# Refining a nanobody against a Clostridium DUF1659 protein

The target, a DUF1659 domain-containing protein from Clostridium: MIIDNLKSLSLTIEIENGVNSKGEKIFKKRTFSGIRLDAPYENIYNVADAISEILETETGEFLLNKTISIEKTLDEE

The starting nanobody: QVQLQESGGGLVQAGGSLRLSCAASGSISDMDLMGWYRQAPGKQREFVAISYLGVELYAGSVKGRFTISRDNAKNTVYLQMNSLEPEDTAVYYCNVKVGKEHYWGQGTQVTVSA

Computed backbone of the complex, before any changes:
């Protein structure tokens, strides 16, 4: 049987970084790595929201980045 | 209804360490979101560290050098700053979020000389 394992969790906050030649907002990414793997999404969101409220520039999406390994189990067949 | 008082700033040589303290008055609980921010002259306020319900985040520039912690018995939040660099020079602000409200201290100056 093939299983997956979460290996790392990081948060990216998009932050406004000017406009392009068409007048569309451009965002840069700020990534915060090393989030505890069992952290509830609500807690992560609340942290991202608190940071966003304090930043002087507008923020965009909050992105959760996951790195997942896959492996074959050692279970008997 | 929460008042915050930072202390522990000062002048230190590059490579040195400082421990900032943020003493709180009023109602703070283990569920409150607590963090540190900094602002250098002519620059925007920068996120440094935050702690909330088992989530601890650090800015990439300080990760591995700075550690946020707290002592609930003393109603105090700490920022241990090791391996300080001149780029860490700023006024450091403690922040606590209770419900929808953010509370700030007055700030403490940290100056790191080359």
């Amino acid at each position: 049987m093939i299983i997956d394992n979460l290996k790392s969790l990081s948060l990216t906050i998009e932050i406004e970084n000017g406009v392009n030649s068409k007048g569309e907002k451009i965002f840069k990414k700020r990534t915060f790595s090393g989030i505890r793997l069992d952290a509830p999404y609500e807690n992560i969101y609340n942290v991202a929201d608190a940071i966003s409220e304090i930043l002087e520039t507008e923020t965009g999406e909050f992105l959760l980045n996951k790195t997942i390994s896959i492996e074959k189990t050692l279970d008997e067949e | 209804q929460v008042q915050l008082q930072e202390s522990g700033g000062g002048l230190v040589q590059a490579g040195g360490s400082l421990r900032l303290s943020c003493a709180a008055s009023g109602s703070i609980s283990d569920m409150d979101l607590m963090g540190w921010y900094r602002q250098a002259p002519g620059k925007q306020r920068e996120f440094v560290a935050i702690s909330y319900l088992g989530v601890e985040l650090y800015a990439g520039s300080v990760k591995g050098r700075f550690t946020i912690s707290r002592d609930n018995a003393k109603n105090t939040v700490y920022l241990q700053m090791n391996s300080l660099e001149p780029e860490d020079t700023a006024v450091y602000y403690c922040n606590v979020k209770v419900g929808k409200e953010h509370y700030w201290g007055q700030g403490t100056q940290v100056t790191v000389s080359a």

Residues are numbered sequentially along each chain, without an antibody numbering scheme. None of these binders has been made or assayed; all structures and outcomes are computed.

The site centers on a target helix bearing polar Asn43 and Asn46, nonpolar Val47, Ala50, Ile51 and Ile54, and acidic Asp49 and Glu53. Phe32 and the loop following it lie alongside. Every replacement is made in the binder, on the current lead, which is initially the starting nanobody.

## 1. Positions 55 and 57

With Val55 to Ala and Leu57 to Met in place, the target is predicted to be engaged far worse than by the current lead. These CDR2 residues originally cover target Val47, with Val55 also meeting Asn43 and Leu57 reaching Phe32 and Ile35. The mutant yields no reliable pose, though a shorter side chain beside a more flexible one may loosen this packing.

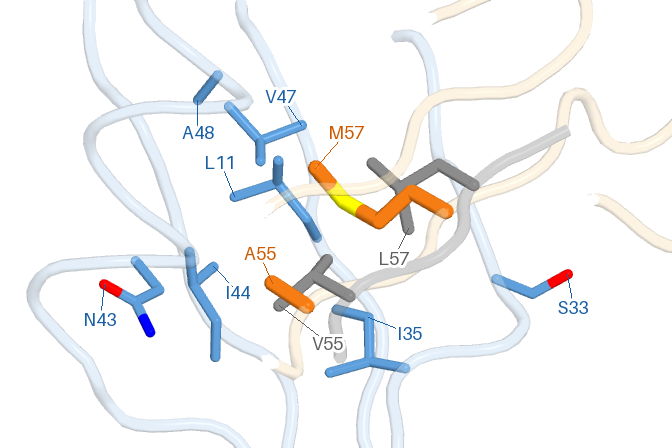
Leu57 to Met and Val55 to Ala near target Ile35, Asn43 and Val47, with old side chains gray, new ones orange and target residues blue. The close-ups each come from a single predicted structure, whose polar contacts are dashed; the text counts only contacts that most of the models share.

## 2. Positions 52, 53, 55 and 97

For binding, Tyr52 to Leu, Leu53 to Asp, Val55 to Met and Lys97 to Tyr presumably make a mutant inferior to the current lead. Leu52 gives up a hydrogen bond to target Asn46, Asp53 bonds to Asn43, and Met55 extends to Ile35 and Ile44. In CDR3, Tyr97 trades salt bridges with target Asp49 and Glu53 for packing and a hydrogen bond. That lost charge is a plausible cost, although binder Lys100 picks up Asp49.

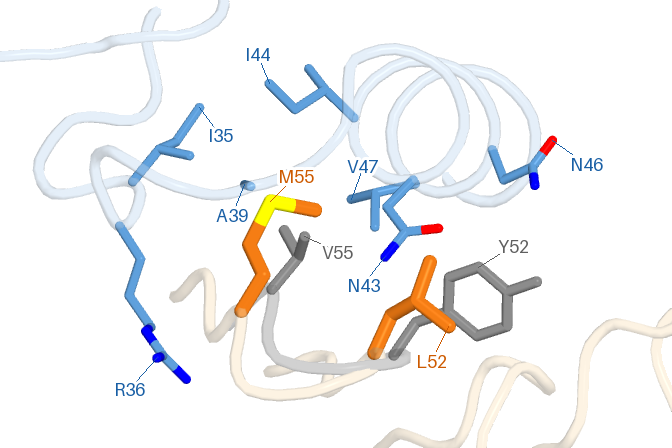
Val55 to Met and Tyr52 to Leu near target Ile35, Asn43, Asn46 and Val47.

## 3. Positions 53 and 54

Leu53 to Lys with Gly54 to Asp gives predicted affinity about level with the current lead's. Lys53 still rests against target Asn43, but without the backbone hydrogen bond. Asp54 exchanges glycine's backbone bond to target Arg36 for a bond to Asn43 and contact with Ala39, while approaching the like charge of Asp38. Gains and losses may cancel.

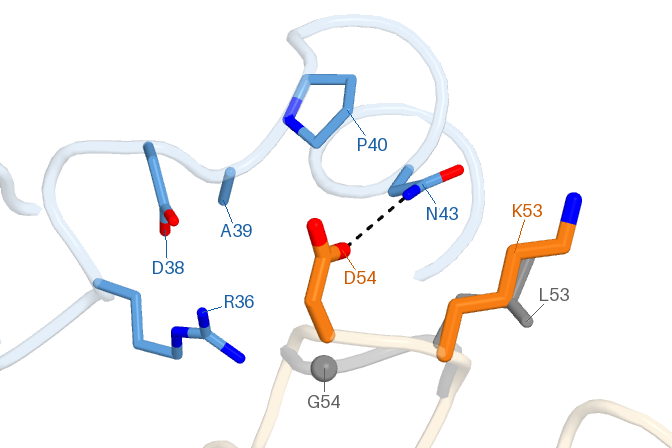
Gly54 to Asp and Leu53 to Lys near target Arg36, Asp38, Ala39 and Asn43.

## 4. Positions 52, 95, 97 and 102

The mutant combining Tyr52 to Asp, Asn95 to Ser, Lys97 to His and His102 to Ala seemingly has far lower computed affinity than the current lead. No dependable pose emerges. Asn95 only grazed the target, but the others supplied packing on Val47, the salt bridges, and cover for Ala50 and Ile54, respectively. Weakening all these together probably costs too much.

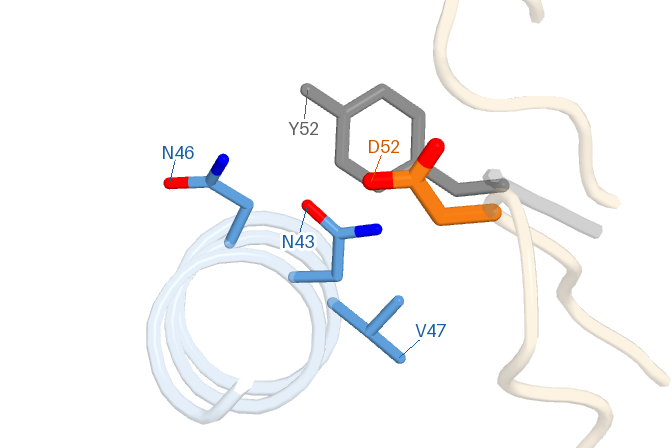
Tyr52 to Asp near target Asn43, Asn46 and Val47.

## 5. Positions 33 and 102

Should Leu33 change to Val and His102 to Met, recognition of the target is expected to deteriorate. In CDR1, the shorter Val33 keeps target Ala50 but no longer reaches Val47. Met102 lies against the helix but loses histidine's hydrogen bond to target Glu53. Either loss could account for the decline.

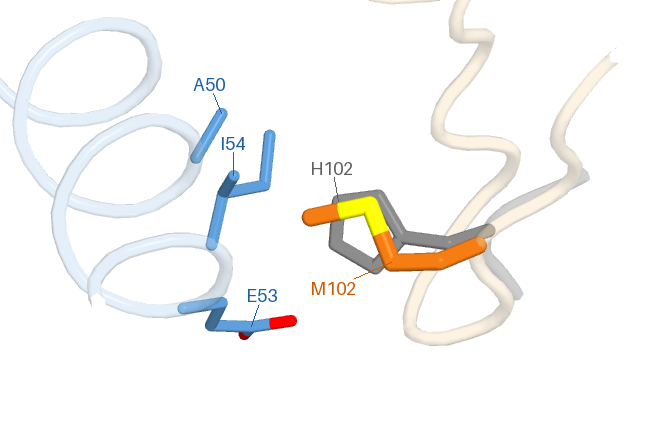
His102 to Met near target Ala50, Glu53 and Ile54.

## 6. Positions 53 and 54

In silico, Leu53 to Lys with Gly54 to Asn should leave affinity essentially unaltered. Like aspartate earlier, Asn54 touches target Ala39 and bonds to Asn43, while the backbone bonds from both positions disappear. Its neutral amide avoids the like charge near target Asp38 without evident benefit, suggesting that repulsion mattered little.

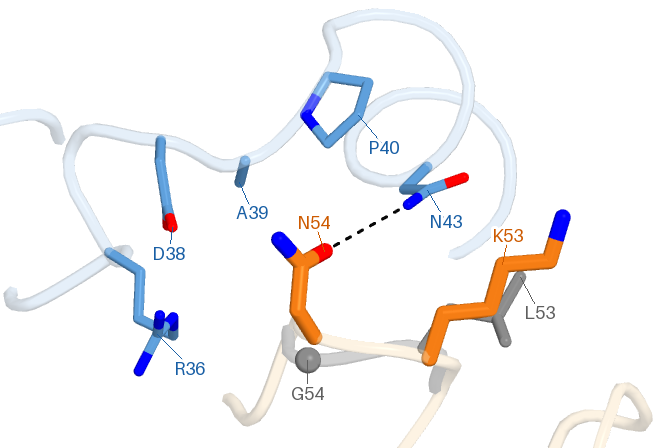
Gly54 to Asn and Leu53 to Lys near target Asp38, Ala39 and Asn43.

## 7. Positions 52 and 54

Carrying Tyr52 to Asn and Gly54 to Glu, the binder is predicted to engage the target much less well than the current lead. Both new residues hydrogen-bond to target Asn43, and Glu54 touches Pro40. However, position 52 stops packing on the helix, binder Leu33 leaves Ala50, and binder Ile50 leaves Val47. Polar bonds appear to be poor compensation for this nonpolar contact.

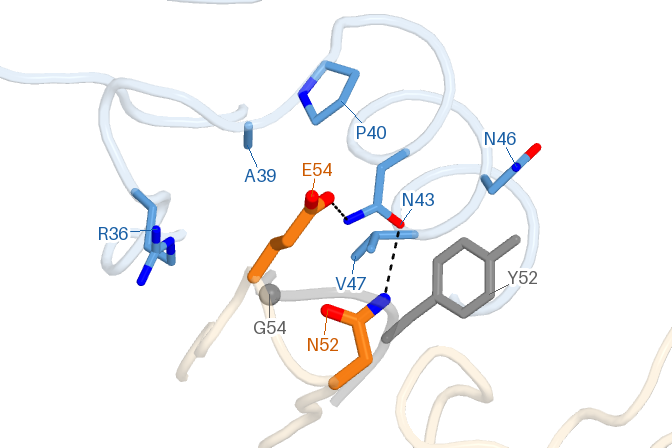
Tyr52 to Asn and Gly54 to Glu near target Pro40, Asn43 and Val47.

## 8. Positions 33, 50, 54 and 58

Leu33 to Phe, Ile50 to Leu, Gly54 to Val and Tyr58 to Gln presumably make the binder far inferior to the current lead, with no credible pose. Leu33 and Ile50 had shared target Val47, Gly54 bonded to Arg36, and Tyr58 merely brushed Phe32. Crowding at the helix or strain in the loop is possible, but the replacements cannot be separated.

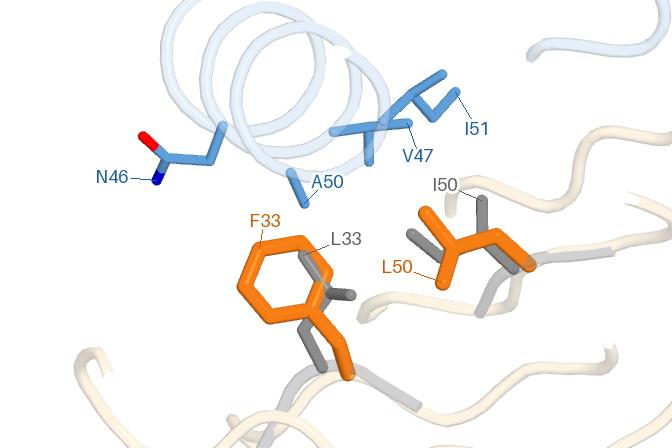
Leu33 to Phe and Ile50 to Leu near target Val47, Ala50 and Ile51.

## 9. Positions 59 and 95

Ala59 to Leu with Asn95 to Gly brings a predicted loss of affinity. Leu59 only skims the target strand around Phe32, and Gly95 drops a faint contact with Ile54. The binder's framework gains contacts, but its Leu33 and Ile50 both lose target Val47, and Leu33 also loses Ala50. Peripheral changes may thus shift the central packing.

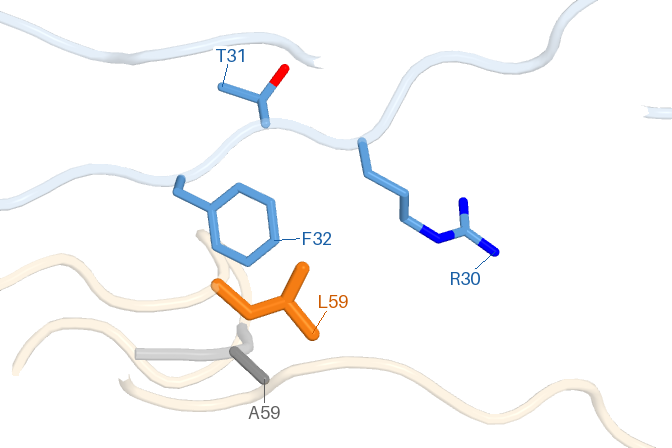
Ala59 to Leu beside target Arg30, Thr31 and Phe32.

## 10. Positions 28, 50, 53 and 99

With Ile28 to Leu, Ile50 to Tyr, Leu53 to Lys and Gly99 to Asn, modelled affinity appears higher than the current lead's. Tyr50 retains target Val47 and Ile51 and adds Ala50, whose small side chain plausibly leaves room for a ring. Lys53 preserves the contacts with target Asn43, while positions 28 and 99 make no lasting contact. At target Ser33, a backbone bond from binder Tyr58 succeeds the bond from Lys63. Tyr50 is the likeliest contributor, though it is not tested alone. All four replacements carry forward.

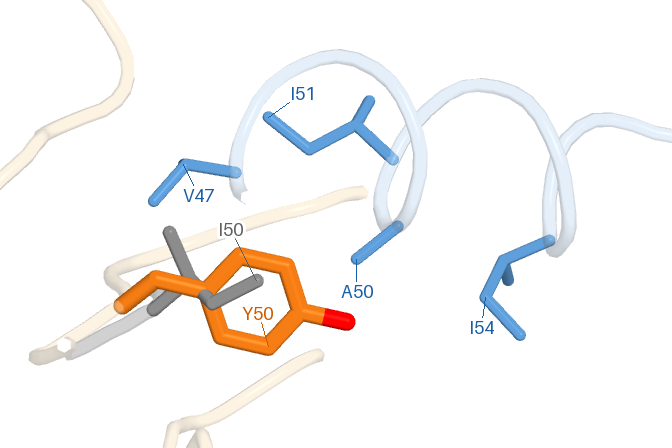
Ile50 to Tyr near target Val47, Ala50 and Ile51.

## 11. Positions 32 and 97

If Asp32 becomes Lys and Lys97 becomes Arg, recognition is expected to improve on the current lead. Arg97 keeps the salt bridges to target Asp49 and Glu53 and adds packing on Ala50. Binder Lys100 also pairs with Asp49, although Tyr58 loses its recent bond. Position 32 has no steady contact either way, but its charge reversal may suit the acidic helix. Both replacements join the lead.

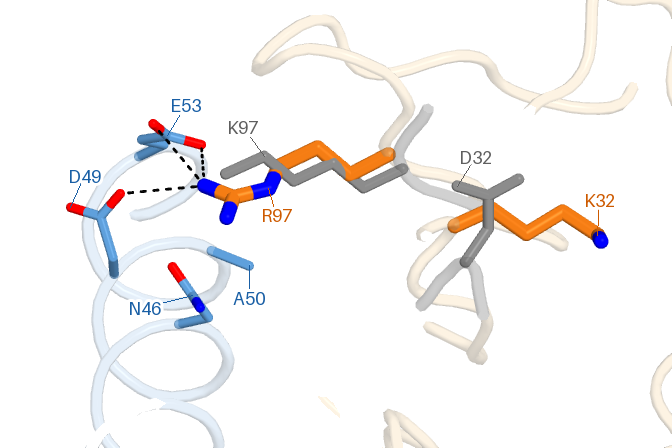
Lys97 to Arg and Asp32 to Lys, with target Asp49, Ala50 and Glu53.

## 12. Positions 34 and 52

In silico, Met34 to Val with Tyr52 to Leu should raise affinity over the current lead. Leu52 keeps target Asn43 and Val47 but releases Asn46, to which tyrosine was no longer hydrogen-bonded. Position 34 stays off the interface, and the contacts do not explain the gain. Leu52 also appeared in mutant 2, so its companions or surroundings evidently matter. Both replacements are kept.

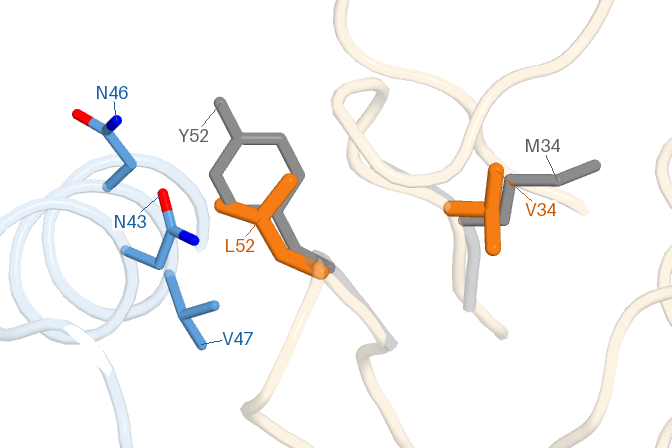
Tyr52 to Leu and Met34 to Val, with target Asn43, Asn46 and Val47.

## 13. Positions 50 and 102

Given Tyr50 to Val and His102 to Tyr, the target is predicted to be held far less well than by the current lead. Val50 reaches only target Ile51, abandoning Val47 and Ala50. Tyr102 reproduces histidine's contacts, yet binder Lys100 loses its salt bridges and Arg97 its packing. Both an underfilled center and a disturbed CDR3 may contribute.

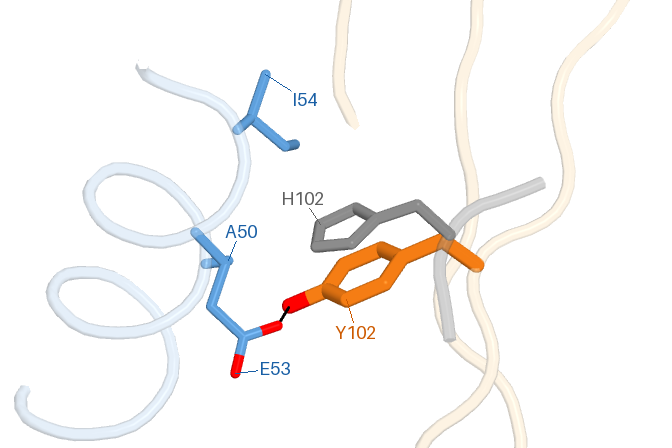
His102 to Tyr near target Ala50, Glu53 and Ile54.

## 14. Positions 54 and 55

As a binder, the mutant with Gly54 to Tyr and Val55 to Arg is presumably far inferior to the current lead. It has no trustworthy pose. Gly54 had lightly touched the target loop around Ala39, while Val55 nestled against Asn43, Ile44 and Val47. A bulky ring and a charge probably fit poorly in this partly nonpolar corner.

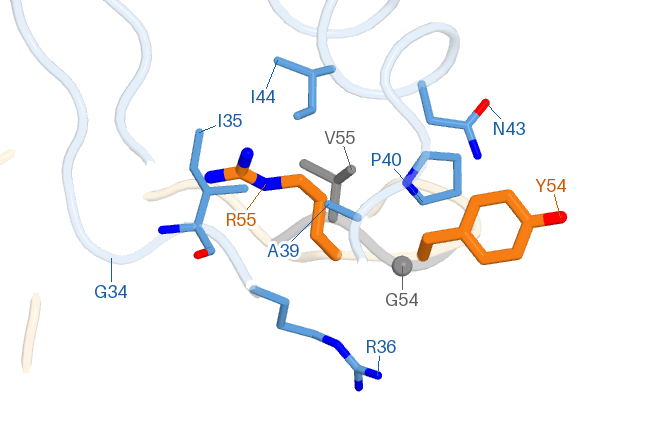
Val55 to Arg and Gly54 to Tyr, laid onto the earlier design's pose, near target Ala39, Asn43 and Ile44.

## 15. Positions 33, 50, 57 and 97

Changing Leu33, Tyr50 and Arg97 each to Trp, along with Leu57 to Met, gives a large predicted loss of affinity. No convincing pose results. The original residues at 33, 50 and 97 all contact target Ala50, so the tryptophans may compete for space. Trp97 also cannot form salt bridges, and Met57 alters a side chain that fitted against target Phe32 and Ile35.

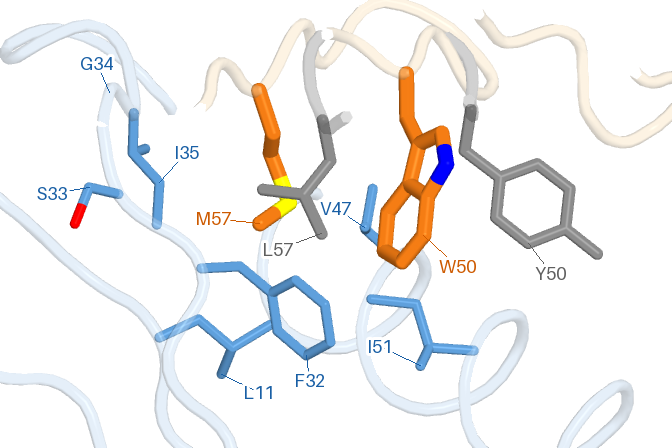
Leu57 to Met and Tyr50 to Trp near target Phe32, Ile35, Val47 and Ile51.

## 16. Positions 33, 50, 52 and 57

Seemingly, Leu33 to Phe, Tyr50 to Phe, Leu52 to Glu and Leu57 to Phe leave computed affinity far below the current lead's. All four original residues touch target Val47, and the mutant cannot be placed with confidence. Extra rings and an acid around this nonpolar residue could cause crowding and bury a charge.

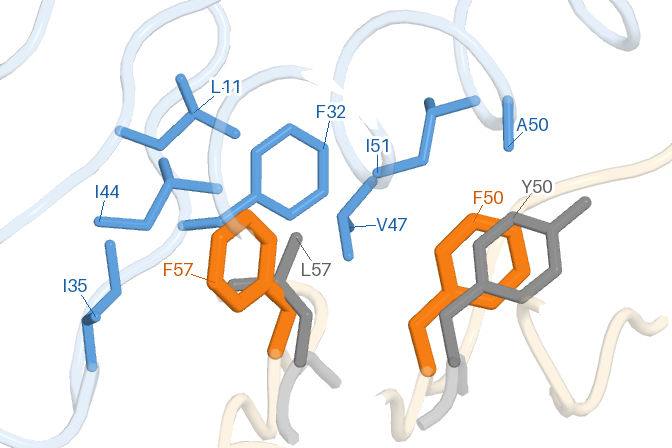
Leu57 to Phe and Tyr50 to Phe near target Phe32, Val47 and Ile51.

## What this target wants

The best design overall is mutant 12, which accumulates the replacements from mutants 10, 11 and 12. It has a confidently modelled interface and is predicted to bind far better than the start.

Its sequence: QVQLQESGGGLVQAGGSLRLSCAASGSLSDMKLVGWYRQAPGKQREFVAYSLKGVELYAGSVKGRFTISRDNAKNTVYLQMNSLEPEDTAVYYCNVRVNKEHYWGQGTQVTVSA

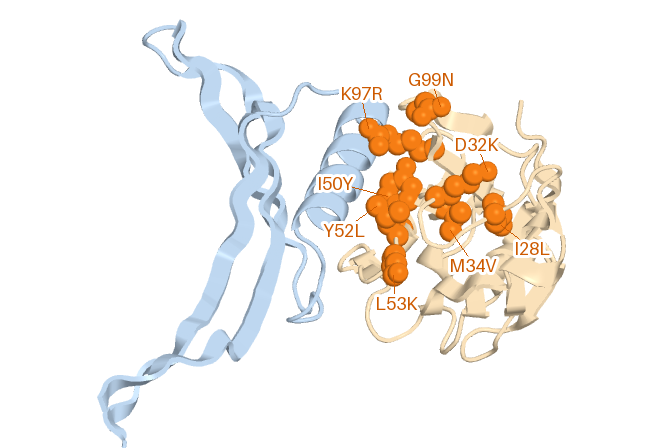
The final complex, with the target pale blue, the binder pale orange and side chains that differ from the start as orange spheres.

The predictions favor close nonpolar packing around target Val47, Ala50 and Ile51. The binder supplies this through a tyrosine ring at position 50 and medium aliphatic side chains at Leu33, Leu52, Val55 and Leu57. Its framework, unchanged throughout, adds Phe47 against target Phe32 and Ile51, and Tyr37 and Trp104 against Ile54.

Opposite target Asp49 and Glu53, they favor positive charge from binder Arg97 and Lys100, with His102 hydrogen-bonding to Glu53. Near target Asn43, the binder accommodates Lys53, and Asp or Asn at position 54 alongside it brings no clear change.

They disfavor mutants that shorten the side chains covering target Val47 to the point of losing it, crowd that patch with several large rings, make binder position 52 polar or acidic, or remove the charge at 97. Because every mutant combines replacements, these preferences remain inferences about each position.